Engineer: This site asks a binder to cover methionine, leucine and tryptophan on a helical surface while accommodating the acidic, basic and amide side chains around them. The target is a Roadblock/LAMTOR2 domain-containing protein from Neisseriaceae, and the binder is a nanobody.

The target sequence is: MDSNVRMIELTLQDLNASSSDITASALISSDGLPIATALPHDVIADRVGGMTAALLALGNRATRELRCGTMSQVTVQGDDGLIVLVQASPESLLIITAKHEAKLGLILLSARQAVKQMSEWIEE

The starting nanobody is: QLQLVESGGGLVQAGGSLRLSCTASGSYTFPGWFRQGPGKEREFVAYINDGGSIIYYADSVKGRFTISRDNAKNTLYLQMNSLKSEDTAVYYCAAHDVAADYRLVWGKGTRVTVSS

A model of the two together, with the target as the first chain:
Amino acid sequence: MDSNVRMIELTLQDLNASSSDITASALISSDGLPIATALPHDVIADRVGGMTAALLALGNRATRELRCGTMSQVTVQGDDGLIVLVQASPESLLIITAKHEAKLGLILLSARQAVKQMSEWIEE
Amino acid sequence: QLQLVESGGGLVQAGGSLRLSCTASGSYTFPGWFRQGPGKEREFVAYINDGGSIIYYADSVKGRFTISRDNAKNTLYLQMNSLKSEDTAVYYCAAHDVAADYRLVWGKGTRVTVSS
């Protein structure tokens, strides 16, 4: 296994372990390919990749169309959880799922710390 | 600025043991051991998270190497047992500098030579 990918996977595992509210995380390329994952075994990484790419495309389109500047994050709130997507590098994104009761501000803080750590291992 | 200093390398016969140390000059997170053998790319060896709850080894060293940390001494250890000639490499510790926005820092390395 590529050492960089291993360090990214370990960062994702540590991110999940840092909060009881975080349920899954993955680093996805901007074109939807999983780079590293810390997902439950019953979650299909390629489908997470596809969903992430679609959210990125829509978020970029919406912020441009509605003149909200550069997209920095996407949040999707469900009744049983939330999904947070943040830019990790120019060509990759961190996606996180969390419990419904999770505090978004704390999730975003943890996500940004994880991105800074992973950025040293992400190859451009 | 964080500095990482490895020590404990040397010449050892196959089957022998060495203990490497990595002393940090400041706060760090996500520490690990890496190695680079002659003519090879640097490769992952071992990882331990801040709390010690996540420990991971490369398959090539699993069962023979043990990573540990002593937070009071700000030191990371790699106990290497049952050494093989394939373990010959410069061993590096790496960690992220918390005070420098998680910048990755590498030690200078310590050389391990395993003779047959």
């Amino acid at each position: 296994m590529d050492s960089n990918v291993r360090m990214i996977e370990l960062t994702l595992q540590d991110l999940n372990a840092s909060s009881s509210d975080i349920t899954a995380s993955a680093l996805i390329s901007s074109d939807g390919l999983p780079i590293a994952t810390a997902l439950p075994h019953d979650v299909i990484a390629d489908r997470v990749g596809g969903m992430t790419a679609a959210l990125l495309a829509l978020g970029n389109r919406a912020t441009r169309e509605l003149r909200c500047g550069t997209m920095s994050q996407v949040t999707v709130q469900g009744d049983d959880g939330l999904i947070v997507l943040v830019q990790a590098s120019p060509e990759s994104l961190l996606i996180i799922t969390a419990k419904h009761e999770a505090k978004l501000g704390l999730i975003l803080l943890s996500a940004r710390q994880a991105v800074k750590q992973m950025s040293e291992w992400i190859e451009e | 600025q964080l500095q990482l200093v490895e020590s404990g390398g040397g010449l050892v016969q196959a089957g022998g043991s060495l203990r490497l140390s990595c002393t940090a000059s400041g706060s760090y997170t996500f520490p690990g051991w890496f190695r680079q053998g002659p003519g090879k790319e640097r490769e992952f060896v071992a990882y331990i998270n801040d709390g010690g709850s996540i420990i991971y080894y490369a398959d090539s060293v699993k069962g023979r190497f043990t990573i540990s940390r002593d937070n009071a001494k700000n030191t990371l250890y790699l106990q290497m047992n049952s050494l093989k000639s394939e373990d010959t490499a410069v061993y590096y510790c790496a960690a992220h500098d918390v005070a420098a926005d998680y910048r990755l820092v590498w030690g200078k390395g310590t050389r391990v030579t395993v003779s047959s």

How are the variants judged?

Analyst: Every effect reflects an interface score from a structure prediction model, so structures and outcomes alike are computed, not measured. Each mutation is made in the nanobody, on the running best, and compared with that design. Numbering runs sequentially along each chain and follows no antibody scheme.

Engineer: What does p.Asn49Phe do?

Analyst: It is predicted to be severely damaging. In the starting design, Asn49 lies against the target's Asp14 and hydrogen-bonds to it. A phenyl ring cannot make that bond and would put nonpolar bulk beside a carboxylate. This explanation is an inference, because the variant has no reliably modelled position on the target.

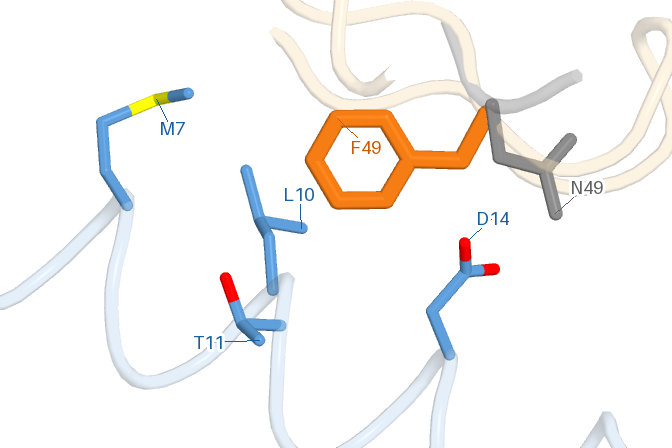
The p.Asn49Phe variant is laid onto the earlier pose, with the old side chain gray, the new one orange, and target Met7, Leu10, Thr11 and Asp14 blue. Here and below, any dashes link polar atoms that lie close in one sampled model; only those that persist from model to model count as bonds in the text.

Engineer: How does p.His96Val fare?

Analyst: By the score, it is far inferior. His96 rests against the target's Gln117, Glu120 and Trp121, with a hydrogen bond to the tryptophan. Valine is shorter and has neither a flat ring nor polar side-chain atoms, so it probably sacrifices both fit and bonding. Its own contacts remain uncertain.

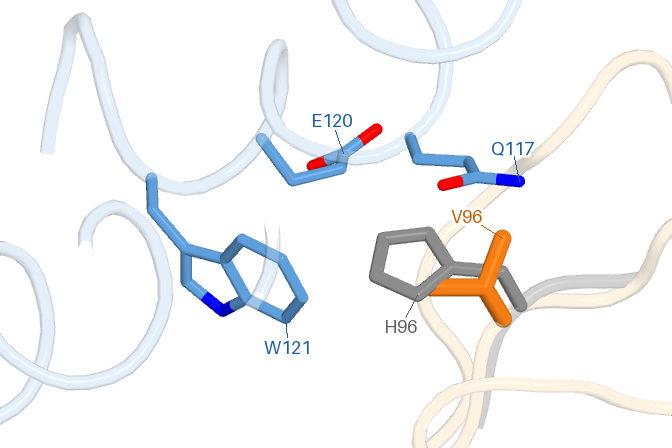
The p.His96Val mutation is shown with target Gln117, Glu120 and Trp121.

Engineer: And p.Asp101Gln?

Analyst: This variant is also much inferior by the score. Asp101 forms a salt bridge with the target's Lys116, whereas the glutamine variant yields no dependable complex. Glutamine remains polar but is neutral and longer, which suggests that the charge, the short reach or both matter here.

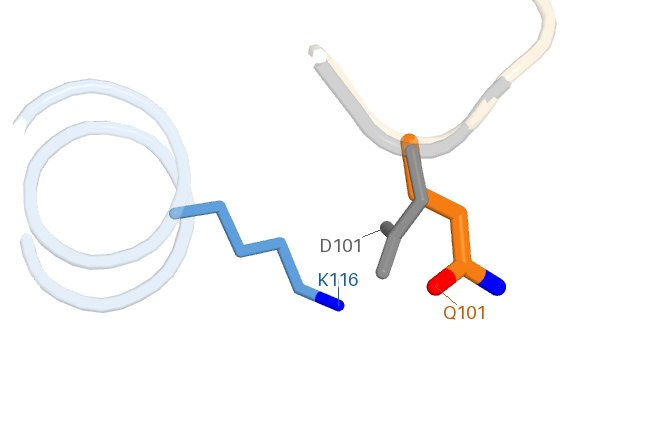
The p.Asp101Gln variant is overlaid on the earlier pose beside target Lys116.

Engineer: What happens with p.His96Ile?

Analyst: Heavy damage is predicted, and the nanobody's placement is unresolved. Isoleucine offers more hydrocarbon than valine, yet it cannot replace the histidine's hydrogen bond to target Trp121 either. Together, the two variants suggest that a branched aliphatic group is a poor substitute for a flat, polar ring at this position.

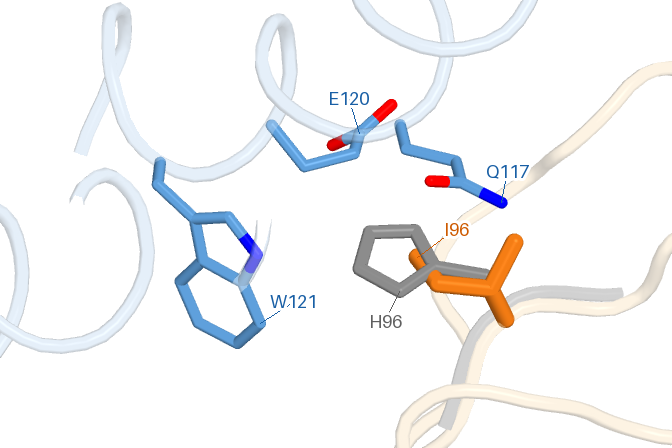
Target Gln117, Glu120 and Trp121 are drawn around p.His96Ile.

Engineer: What is the result for p.Ile54Lys?

Analyst: It is far inferior to the running best by the score. Ile54 sits against the target's Gln13 and Asp14. Lysine might seem a natural partner for the aspartate, but no trustworthy arrangement emerges. Its flexible chain may give up isoleucine's compact packing without securing enough polar contact in return.

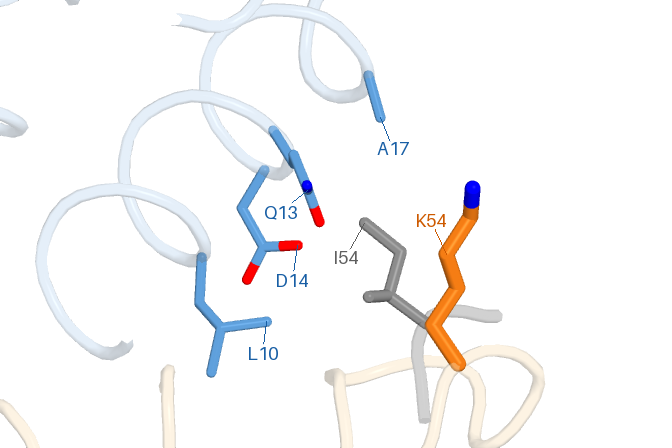
The p.Ile54Lys mutation appears with target Leu10, Gln13, Asp14 and Ala17.

Engineer: How about p.Tyr102Gly?

Analyst: That mutation is predicted to be highly damaging. Tyr102 spreads across the target's Gln113, Lys116 and Gln117 and hydrogen-bonds to Gln113. Long polar side chains have methylene groups on which a ring can rest. Glycine removes that entire covering surface, which may be why the variant cannot be placed with confidence.

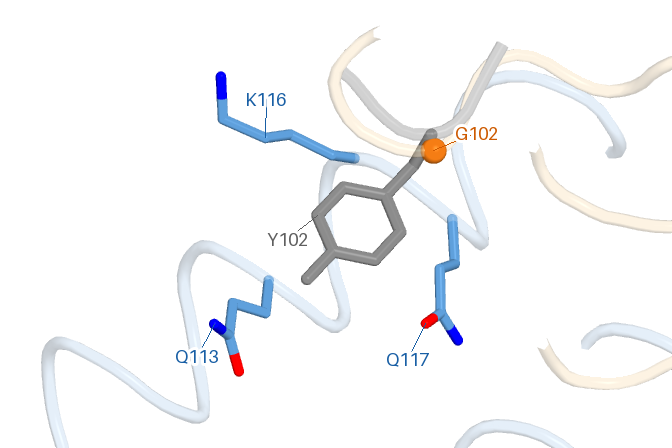
The p.Tyr102Gly variant is set on the earlier pose with target Gln113, Lys116 and Gln117.

Engineer: Where does p.Tyr47Lys stand?

Analyst: The score rates it as greatly inferior. Tyr47 contacts the target's Leu10, while the lysine variant gives no credible geometry to inspect. The likely cost is exchanging a broad aromatic face for a charge next to a hydrophobic residue, where shedding water is unfavorable.

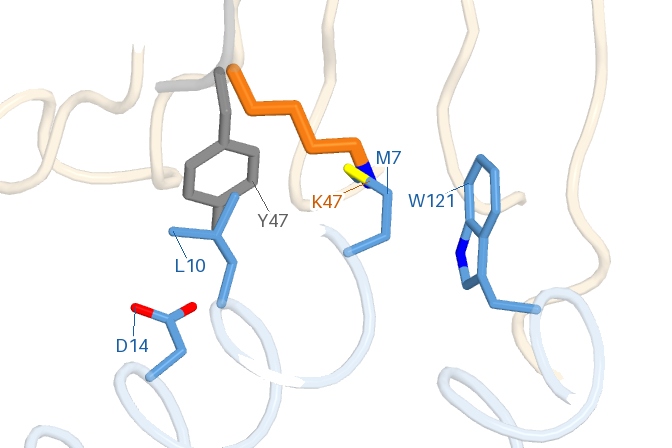
Target Met7, Leu10, Asp14 and Trp121 accompany p.Tyr47Lys, superimposed on the earlier pose.

Engineer: What comes of p.Leu104Lys?

Analyst: It is predicted to be very damaging, so the starting design remains the running best. Leu104 nestles against the target's Glu120 and Trp121. Lysine could in principle pair with the glutamate, but no reliable model supports that. Leucine's branched, nonpolar shape probably suits the neighboring indole much better.

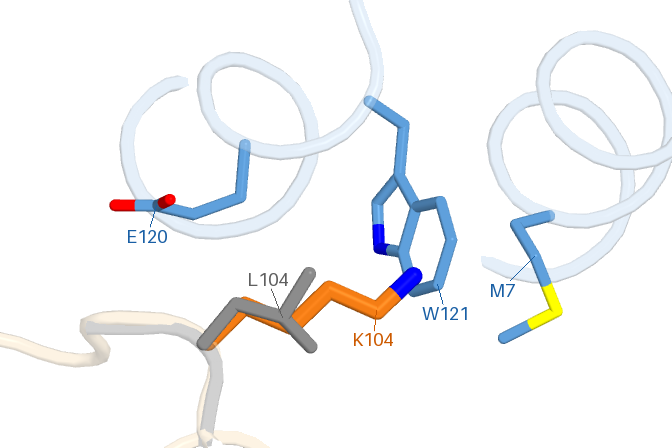
The p.Leu104Lys variant is laid over the earlier pose near target Met7, Glu120 and Trp121.

Engineer: What does p.Tyr56Val do?

Analyst: It is superior by the score and becomes the running best. Tyr56 touches the target's Arg6 and Leu10 and hydrogen-bonds to the arginine, whereas Val56 keeps only the leucine contact. Elsewhere, the nanobody's Phe30 picks up target Met7 and Leu10, and its Leu104 gains a backbone hydrogen bond to target Glu120. Both Phe30 and Ile54 lose contact with target Asp14. The smaller side chain may let the nanobody settle differently, outweighing the lost bond.

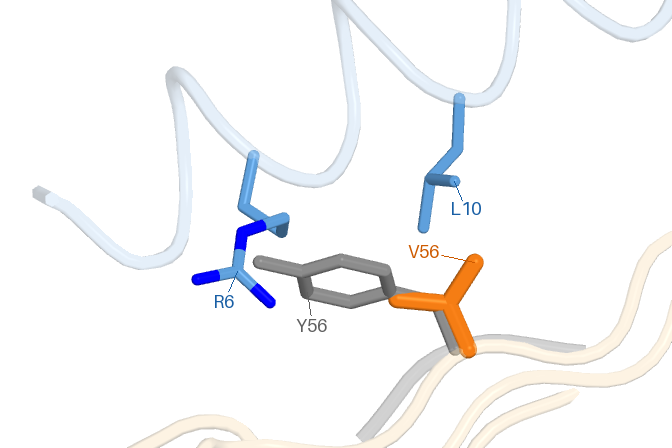
The p.Tyr56Val mutation is shown beside target Arg6 and Leu10.

Engineer: And p.Arg103Lys?

Analyst: This one is predicted to be advantageous, and it is carried forward with Val56. Arginine and lysine both carry a positive charge, and each only grazes the target's Glu120. The nanobody's Ile54 regains its contact with target Asp14, but the local contacts do not explain the improvement.

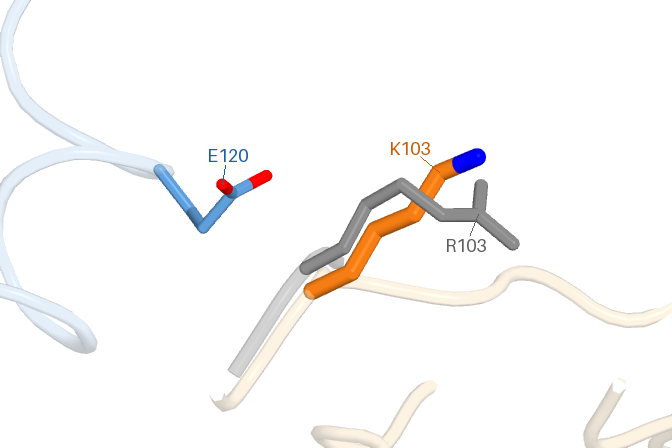
Target Glu120 is drawn next to p.Arg103Lys.

Engineer: How does p.Ile54Arg fare?

Analyst: It is predicted to be tolerated, with essentially no change, so the running best keeps isoleucine. Ile54 lies against the target's Gln13 and Asp14. Arg54 retains the Gln13 contact, adds a hydrogen bond there and forms a salt bridge with Asp14, while the nanobody's Asn49 loses its bond to that aspartate. These gains and losses may cancel. Arginine's flat guanidinium group might engage this pair better than lysine can, although the lysine variant comes from a different background.

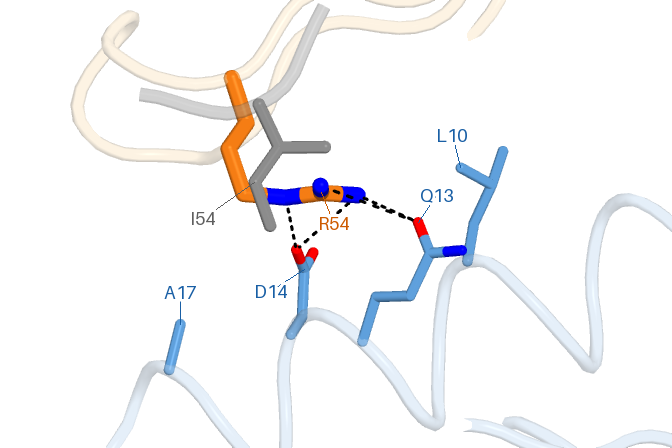
The p.Ile54Arg mutation appears among target Leu10, Gln13, Asp14 and Ala17.

Engineer: What is the outcome of p.Leu104His?

Analyst: By the score, the variant is far inferior. Leu104 now combines packing against target Glu120 and Trp121 with a backbone hydrogen bond to Glu120. With histidine, the complex is too uncertain to describe. Since lysine also fares badly, this position seems to favor leucine's shape and nonpolar character.

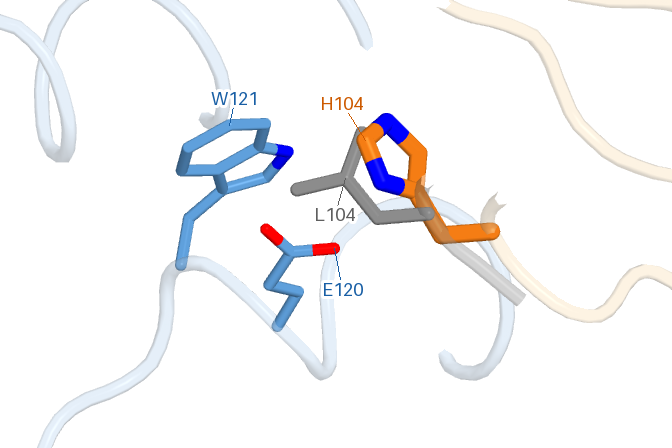
The p.Leu104His mutation is drawn with target Glu120 and Trp121.

Engineer: What happens with p.Tyr102Phe?

Analyst: The score is about level, and tyrosine stays. Both rings cover the target's Gln113, Lys116 and Gln117, and in this running best the tyrosine shows no hydrogen bond to Gln113. The nanobody's Ile54 loses its contact with target Asp14, at no evident cost. Set beside the glycine result, this suggests that the ring matters much more than its hydroxyl.

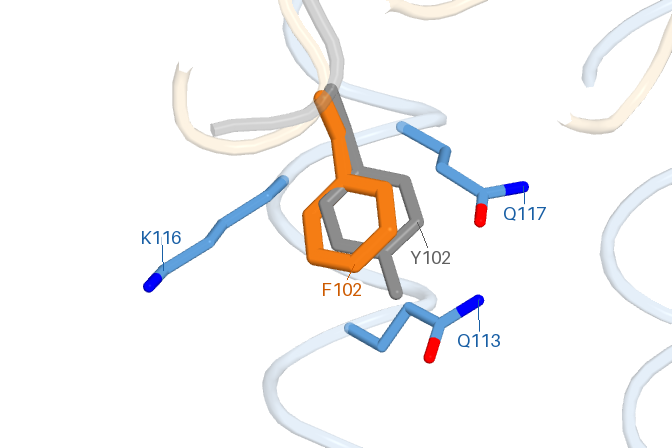
Target Gln113, Lys116 and Gln117 are shown around p.Tyr102Phe.

Engineer: How about p.Tyr47Arg?

Analyst: Severe damage is predicted. Tyr47 leans on the target's Leu10, and the arginine variant finds no convincing placement. Guanidinium is planar like an aromatic ring, but it is charged and prefers polar partners. As with lysine, a mismatch with the hydrophobic surface is the likely reason.

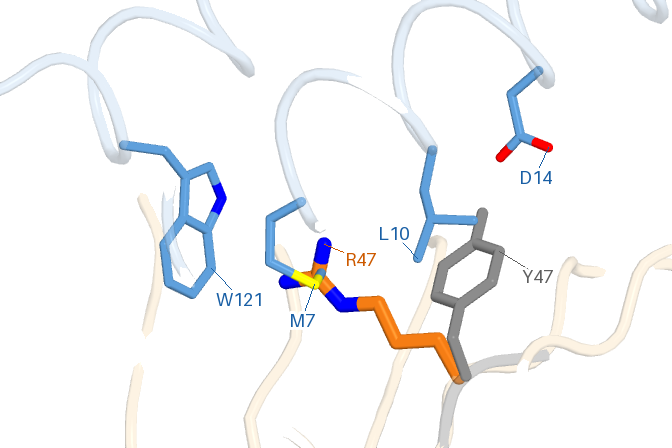
The p.Tyr47Arg variant is overlaid on the earlier pose with target Met7, Leu10, Asp14 and Trp121.

Engineer: Where does p.Phe30Gly stand?

Analyst: It is far superior by the score and joins Val56 and Lys103 in the running best. In this comparison, Phe30 is modelled against the target's Asp14 and Gln117, whereas Gly30 merely brushes Met7. The nanobody's Tyr47 also gains a contact with that methionine. Removing a bulky ring from polar neighbors may allow a closer fit, or glycine may give the backbone useful freedom. The contacts cannot distinguish these possibilities.

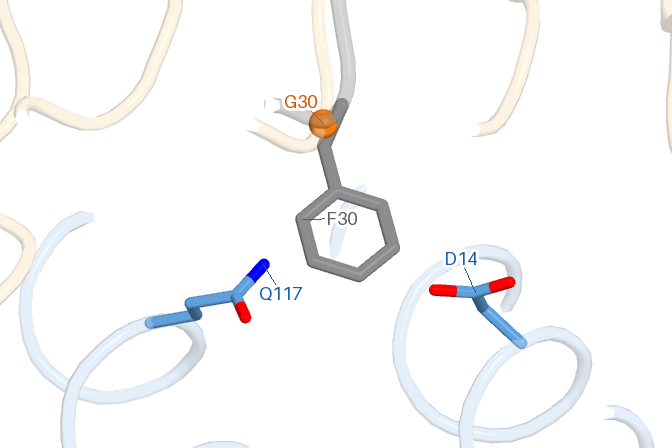
The p.Phe30Gly mutation is shown with target Asp14 and Gln117.

Engineer: With Gly30 in place, what does p.Tyr47Arg do?

Analyst: Again it is predicted to be highly damaging, and tyrosine is retained. Tyr47 now covers both Met7 and Leu10 of the target, while the arginine's contacts cannot be assigned reliably. Any room freed at position 30 apparently does little to make a positive charge acceptable here.

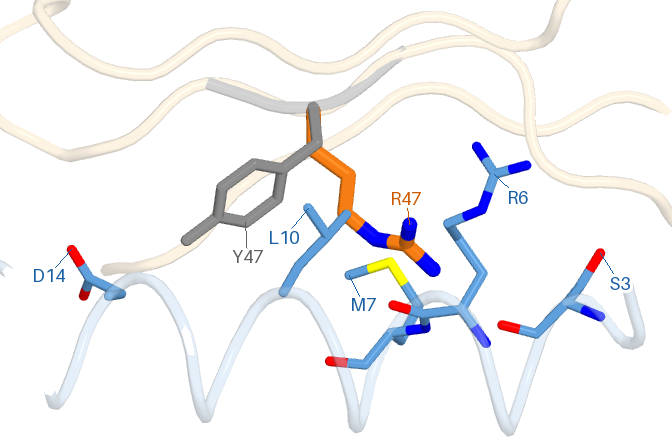
Target Ser3, Arg6, Met7, Leu10 and Asp14 accompany p.Tyr47Arg, superimposed on the earlier pose.

Engineer: Which design is best overall?

Analyst: The p.Phe30Gly/p.Tyr56Val/p.Arg103Lys variant is far superior to the start by the score. Its interface is predicted with confidence, although whether it really binds is unknown.

Its sequence is: QLQLVESGGGLVQAGGSLRLSCTASGSYTGPGWFRQGPGKEREFVAYINDGGSIIVYADSVKGRFTISRDNAKNTLYLQMNSLKSEDTAVYYCAAHDVAADYKLVWGKGTRVTVSS

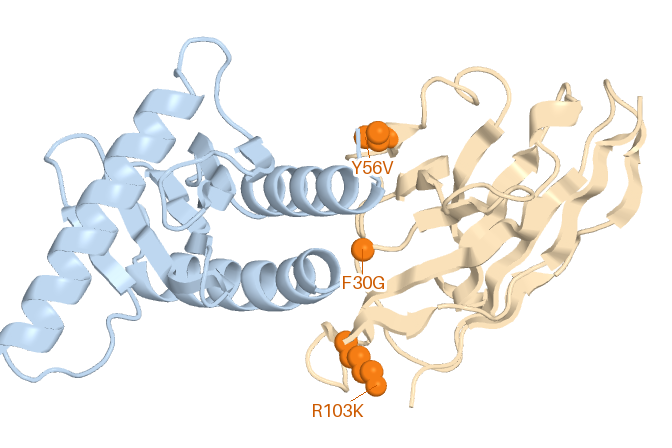
The whole final complex shows the target in pale blue and the nanobody in pale orange, with side chains that differ from the start as orange spheres.

Engineer: What does this target want from a binder?

Analyst: The predictions favor aromatic and nonpolar cover for the target's Met7, Leu10 and Trp121. The nanobody's Phe44 and Tyr47 cover the methionine and leucine, Phe34 spans the methionine and tryptophan, and Leu104 and Trp106 meet the tryptophan. For Phe34, Phe44 and Trp106, the evidence is modelled contact alone.

Around that patch, they favor matched polar partners: nanobody Asn49 for target Asp14, His96 for target Trp121, and Asp101 for target Lys116. The final model also pairs nanobody Arg42 with target Glu124. On the nanobody, position 102 does well with either tyrosine or phenylalanine, position 54 accepts isoleucine or arginine, and lysine is preferred at 103 for unclear reasons. Glycine at 30 and valine at 56 are favored over the original large rings.

The predictions argue against positive charge at 47, lysine at 54, lysine or histidine at 104, and stripping the ring from 102. They also disfavor replacing the polar partners with phenylalanine at 49, branched aliphatic residues at 96 or glutamine at 101.